Q: The target is a ribbon-helix-helix domain-containing protein from Candidatus Paracaedibacteraceae, with this sequence: MSGIVKKSVDLFGHQTSVSMEKEFWAALDIIAKKDKKSIRQIILDVDTKRLQEGSVYNLSGSLRVHILEYILSECGPDEKNWNSFEKKYDTIF

The starting binder is a nanobody: QVQLQESGGGLVQTGGSLRLSCKASGRPLSSLNLAWSRQAPGKQREFVASIFSDGDTTYYSGSVKGRFTVSRDNAKETVYLQMNDLKPEDSAVYYCAADGATDRSDLNGDNTYWGRGTQVTVSS

How does it sit?

A: Numbering runs sequentially along each chain, with no antibody scheme. The nanobody's Ala35, Ala97, Asp99, Thr112 and Trp114 gather around target Phe12. Its CDR3 loop also bonds to target Asp10, Ser38 and Arg40, while CDR2 rests on the helix carrying target Gln41 and Asp45. All structures and binding effects here come from computation, not measurement.

Q: What does Phe52→Ser + Leu107→Lys do? Phe52 rests on target Gln41, while Leu107 lies against target Lys7, Trp25 and Ile39 and pairs backbones with Asp10.

A: Computed binding goes down, and no reliable pose emerges. Losing an aromatic ring or putting a charge in a largely hydrophobic patch could each hurt, but this step cannot separate them.

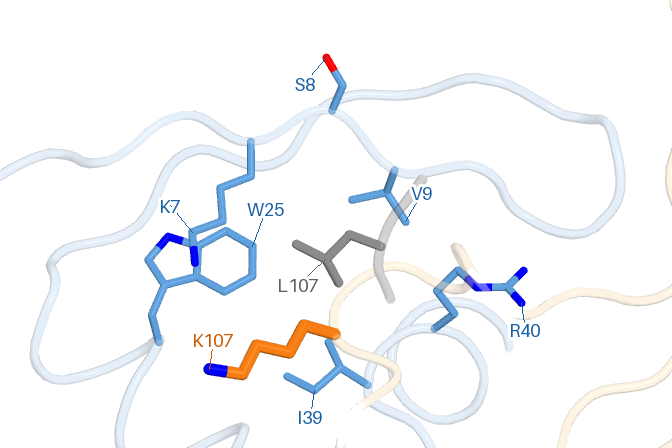
Leu107→Lys laid onto the earlier pose near target Lys7, Trp25 and Ile39, with the old side chain gray, the new one orange and target residues blue. Dashes in these pictures mark polar contacts in a single prediction; a bond that most other predictions lack is treated as absent in the text.

Q: And Gly109→Asp, where the glycine only grazes target Asp10 and Arg40?

A: This lowers computed binding and leaves the pose uncertain. The added carboxylate may be repelled by target Asp10.

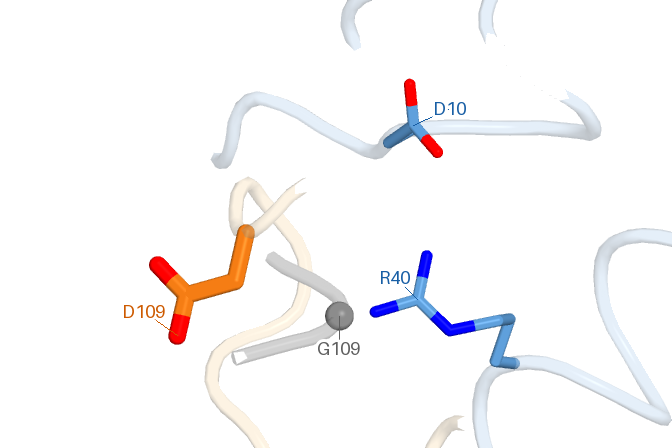
Gly109→Asp beside target Asp10 and Arg40.

Q: Arg104 leans on target Ala32 and Lys33. What about Arg104→His?

A: Computed binding holds about level, so the working design keeps arginine. Histidine retains both contacts and adds a hydrogen bond to the backbone of target Lys37, suggesting that either side chain can cover this surface.

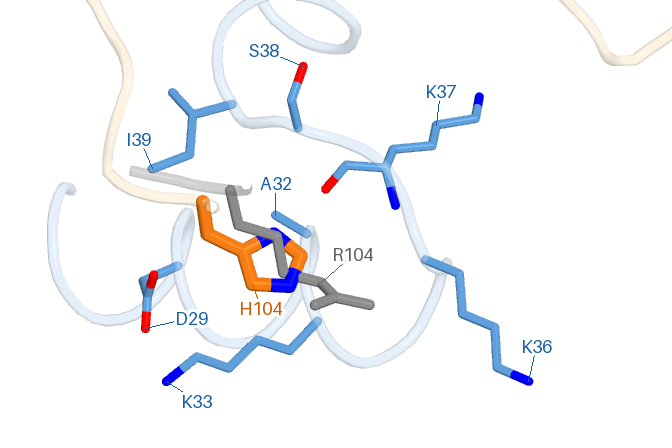
Arg104→His near target Ala32, Lys33 and Lys37.

Q: Asp99 touches target Phe12, hydrogen-bonds to Ser38 and forms a salt bridge with Arg40. How does Asp99→Glu fare?

A: Computed binding goes up, and Glu99 enters the working design. It keeps the Phe12 contact and the salt bridge, though not the Ser38 bond, and the binder's Asp54 gains a hydrogen bond to target Gln41. The extra methylene may let the acid reach Arg40 more comfortably.

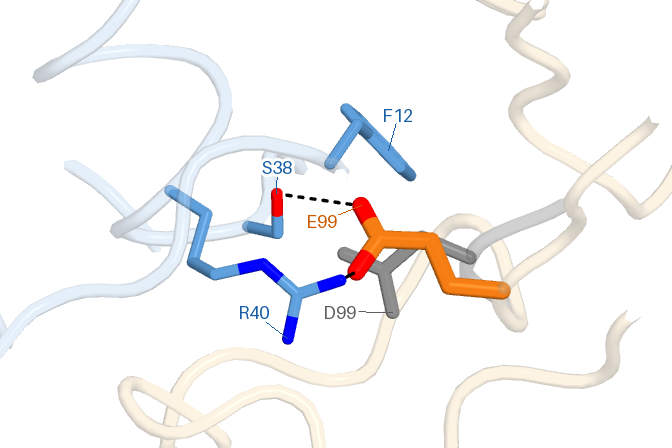
Asp99→Glu with target Phe12, Ser38 and Arg40.

Q: Ser53, in CDR2, has no lasting contact with the target. What happens with Ser53→Trp?

A: Down goes computed binding. Tryptophan reaches target Lys36, but the binder's Asp54 loses its bond to Gln41. The bulky ring may shift the loop, costing more than its new contact returns.

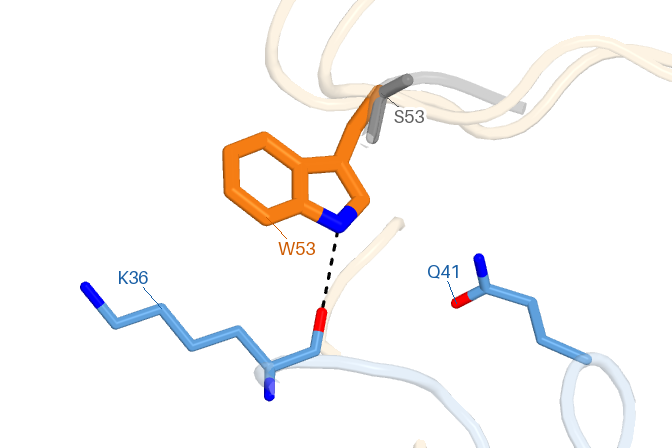
Ser53→Trp near target Lys36 and Gln41.

Q: What about Glu99→Pro, replacing the residue that touches target Phe12 and pairs with Arg40?

A: Computed binding falls steeply, with no dependable pose. Proline cannot make the salt bridge, and its ring may distort the base of CDR3.

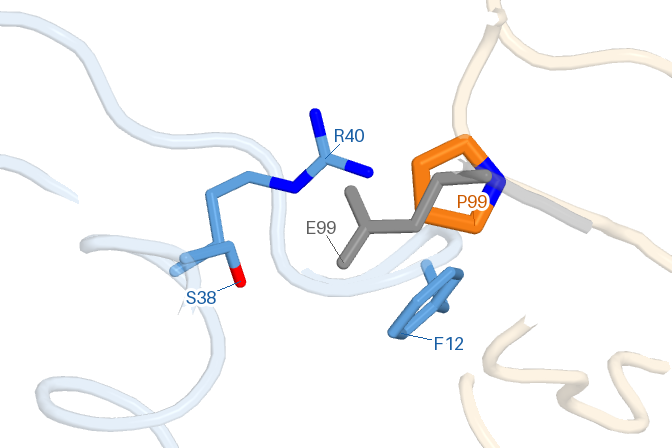
Glu99→Pro laid onto the earlier pose by target Phe12, Ser38 and Arg40.

Q: Thr112 hydrogen-bonds to target Arg40. What does Thr112→Glu give?

A: It brings computed binding down, and the complex cannot be placed with confidence. An acid might seem to suit Arg40, but target Asp10 and Phe12 are also close, offering a like charge and a nonpolar ring.

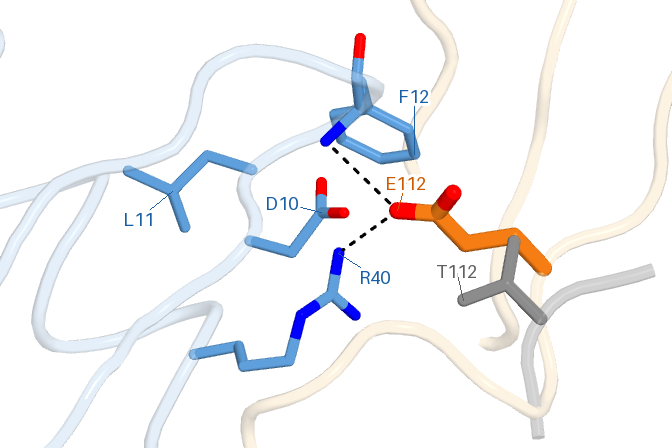
Thr112→Glu among target Asp10, Phe12 and Arg40.

Q: And Asp54→Gly, given the aspartate's hydrogen bond to target Gln41?

A: Computed binding is essentially unchanged, and Asp54 stays. Glycine makes no regular contact, so the bond appears dispensable. Its loss alone is therefore unlikely to explain the Ser53→Trp result.

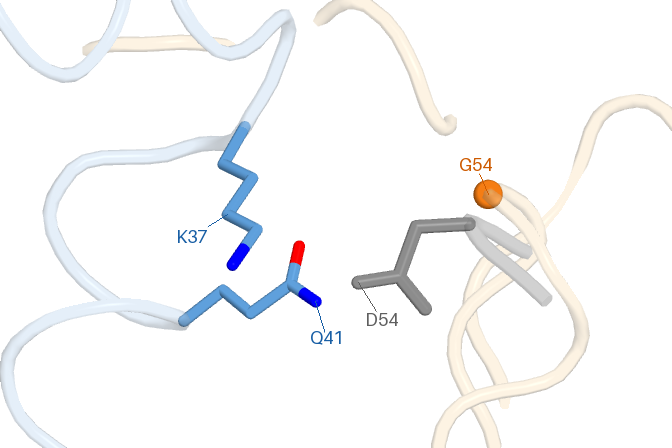
Asp54→Gly near target Lys37 and Gln41.

Q: Back at Thr112, with its bond to target Arg40, how does Thr112→Arg do?

A: Computed binding goes down, without a trustworthy pose. Arg40 may repel it, but since glutamate also does poorly, a long charged side chain of either sign seems ill suited beside target Phe12.

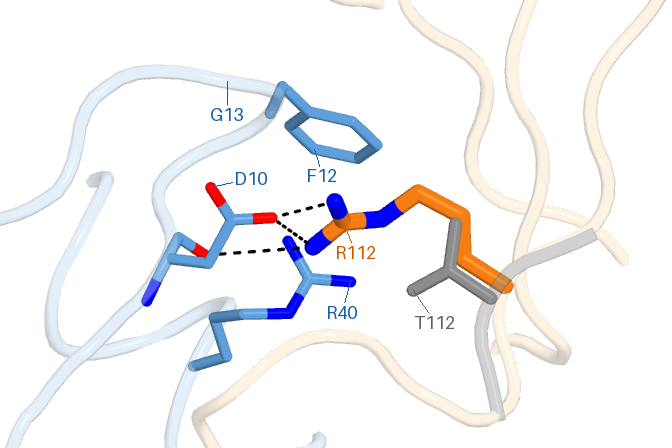
Thr112→Arg near target Asp10, Phe12 and Arg40.

Q: What about Tyr59→Ser + Leu107→Ala? Tyr59 covers target Leu44, Asp45 and Thr48, and Leu107 still meets Lys7, Trp25, Ile39 and the Asp10 backbone.

A: Computed binding barely moves, so neither mutation is kept. Ser59 hydrogen-bonds to target Asp45, while Ala107 preserves the backbone pairing and touches Arg40. Elsewhere, the binder's Ala97 and Glu99 gain packing as Phe47, Phe52 and Asp54 lose contacts. These changes may offset one another, and the backbone pairing may matter more than leucine's bulk.

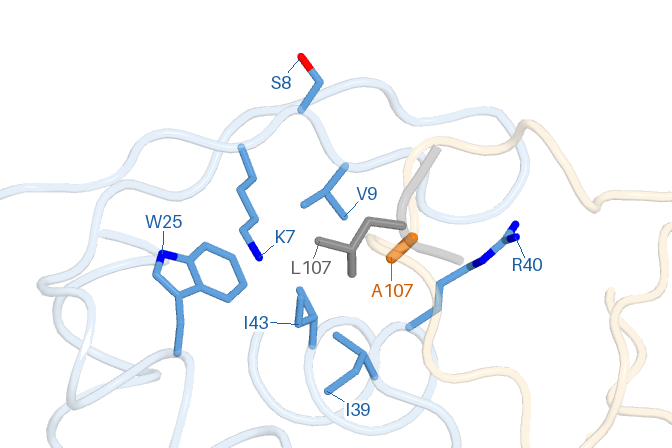
Leu107→Ala near target Trp25, Ile39 and Arg40.

Q: Asn108 and Gly109 both brush target Asp10 and Arg40, and Asn108 also skims Ser8. What comes of Asn108→Ser + Gly109→Arg?

A: Computed binding rises, and both join the working design. The Ser108 backbone bonds to target Arg40, while Arg109 forms a salt bridge with Asp10 and bonds to the Gly13 backbone. The binder's Asn33 and Ala101 gain bonds to target Ser38, though Asp54 and Asp106 each lose one elsewhere. Charge pairing with Asp10 would fit the earlier Gly109→Asp result, but neither mutation can be credited alone.

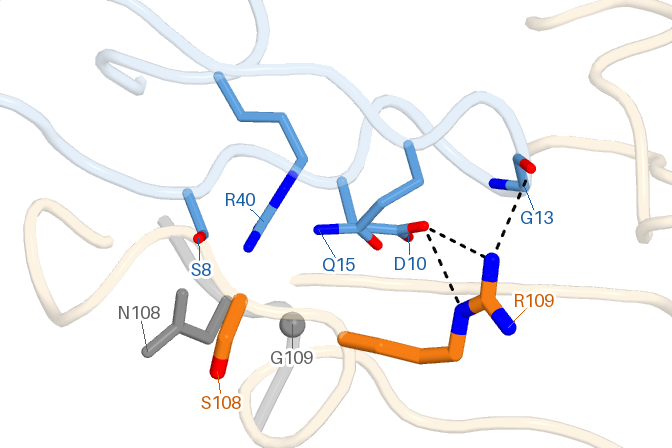
Asn108→Ser + Gly109→Arg with target Asp10, Gly13 and Arg40.

Q: Leu107 now lies against target Val9, Ile39 and Arg40, with backbone bonds to Asp10 and Arg40. And Leu107→Trp?

A: There is a large drop in computed binding. Tryptophan touches target Lys7, Val9, Trp25 and Ile39, but both backbone bonds vanish. The binder's Asn33 and Ala101 lose their bonds to target Ser38, and its Asp110 comes close to the like-charged target Asp10. The ring probably pries the loop out of position.

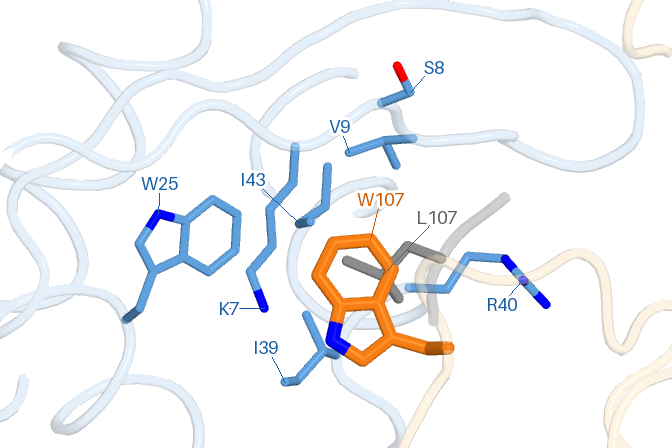
Leu107→Trp among target Lys7, Val9, Trp25 and Ile39.

Q: Glu99 now contacts target Phe12, hydrogen-bonds to Ser38 and holds Arg40 in a salt bridge. What does Glu99→Phe do?

A: Computed binding goes sharply down, and no convincing pose is found. A ring could in principle stack with Phe12, but it can replace neither polar interaction.

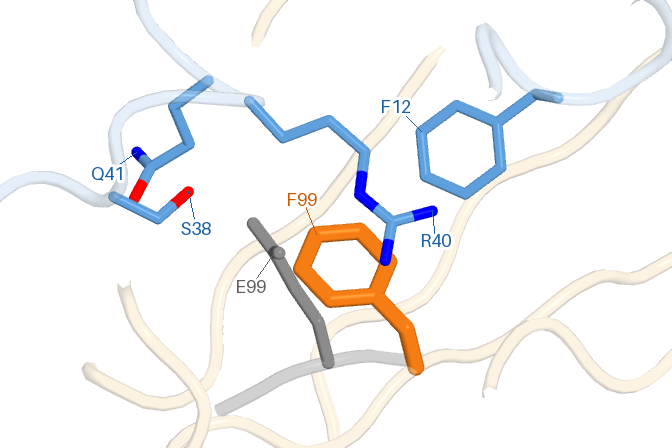
Glu99→Phe beside target Phe12, Ser38 and Arg40.

Q: How about Leu107→His, at the leucine nestled against target Val9, Ile39 and Arg40?

A: Computed binding is much lower, and the pose is unresolved. A rigid, polar ring probably fits this hydrophobic spot poorly and may upset the backbone bonds.

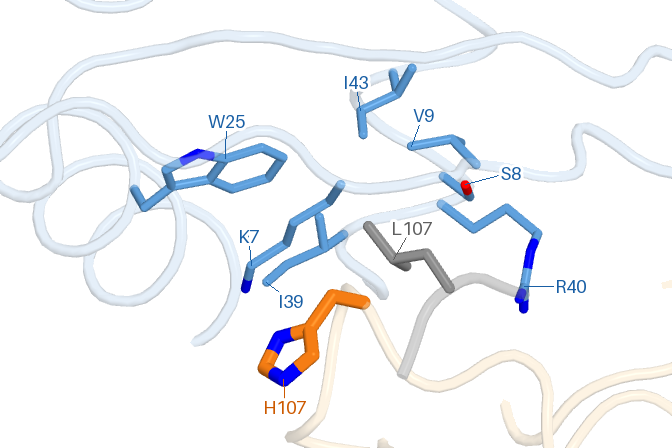
Leu107→His laid onto the earlier pose near target Val9, Ile39 and Arg40.

Q: Glu99→Asp restores the starting residue at the contact with target Phe12, Ser38 and Arg40. What follows?

A: Computed binding plunges, leaving no reliable pose, even though aspartate reaches all three in the starting design. With 108 and 109 changed, the loop may depend more on glutamate's length. A mutation's effect can evidently vary with its surroundings.

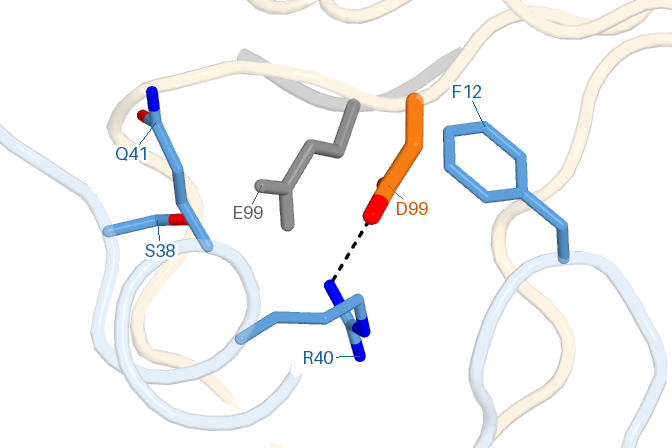
Glu99→Asp with target Phe12, Ser38 and Arg40.

Q: Ser50, in CDR2, only just reaches target Leu44. What about Ser50→Asn?

A: Computed binding goes down. Asparagine presses against Leu44, and the binder's Asn33 loses its bond to target Ser38. A larger polar group may sit awkwardly against leucine, though the contacts do not settle the cause.

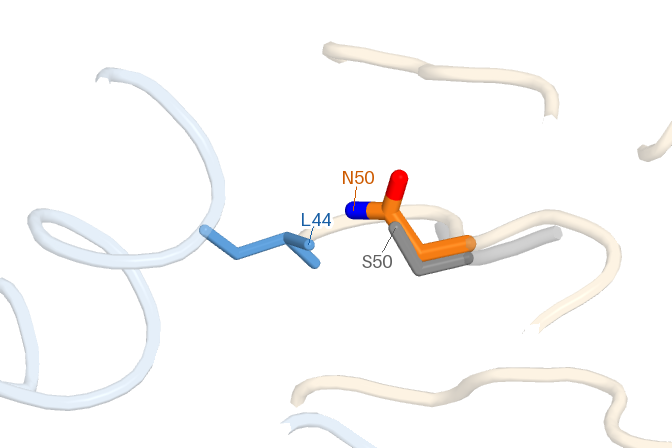
Ser50→Asn next to target Leu44.

Q: Thr112 now rests on target Phe12, without its earlier Arg40 bond. What does Thr112→Ile do?

A: Up goes computed binding, and Ile112 is carried forward. It packs against target Asp10, Phe12 and Arg40. The binder's Phe52 gains contact with target Phe12, Arg109 reaches Gln15 and Asp54 regains its Gln41 bond, while Ser108 loses its bond to Arg40. Isoleucine keeps threonine's branching and adds nonpolar surface, which probably suits this site better than either charge does.

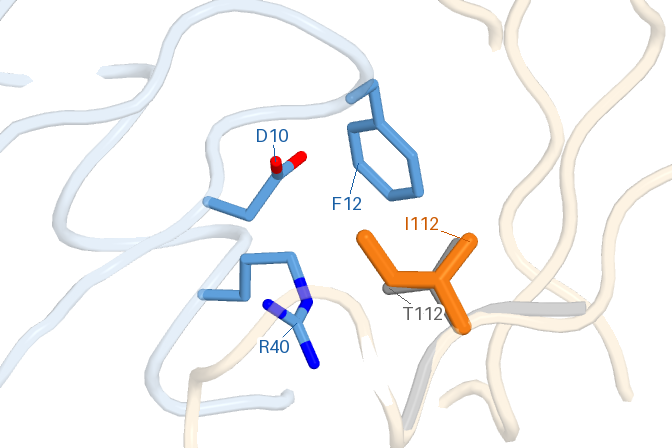
Thr112→Ile against target Asp10, Phe12 and Arg40.

Q: Which design comes out best overall?

A: The one carrying Asp99→Glu + Asn108→Ser + Gly109→Arg + Thr112→Ile. Its computed binding is far above the start's, and its interface is predicted with moderate confidence. Its sequence is: QVQLQESGGGLVQTGGSLRLSCKASGRPLSSLNLAWSRQAPGKQREFVASIFSDGDTTYYSGSVKGRFTVSRDNAKETVYLQMNDLKPEDSAVYYCAAEGATDRSDLSRDNIYWGRGTQVTVSS

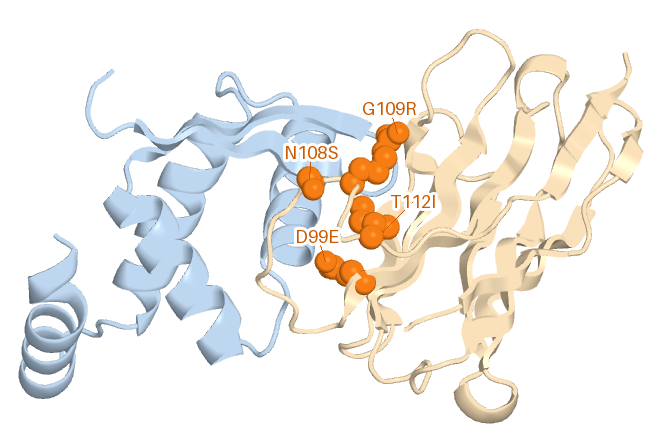
The final complex, with the target pale blue, the binder pale orange and side chains that differ from the start as orange spheres.

Q: What does this target want from a binder?

A: The predictions favor a nonpolar cradle for target Phe12, built from the binder's Ala35, Phe47, Phe52, Ile112 and Trp114, with CDR3 supplying well-placed charges. Position 99 favors glutamate, which reaches target Arg40 and Ser38. Arginine at 109, seen only together with Ser108, complements target Asp10. Leucine at 107 fits against target Val9, Trp25 and Ile39 while its backbone pairs with Asp10; alanine is tolerated there, at least alongside Ser59. Positions 54 and 104 look more forgiving.

The predictions disfavor proline, phenylalanine or the shorter acid at 99, rings at 107, aspartate at 109, either charge at 112, and enlarging Ser50 to asparagine or Ser53 to tryptophan. Added contact appears to help only when the loop's existing fit survives.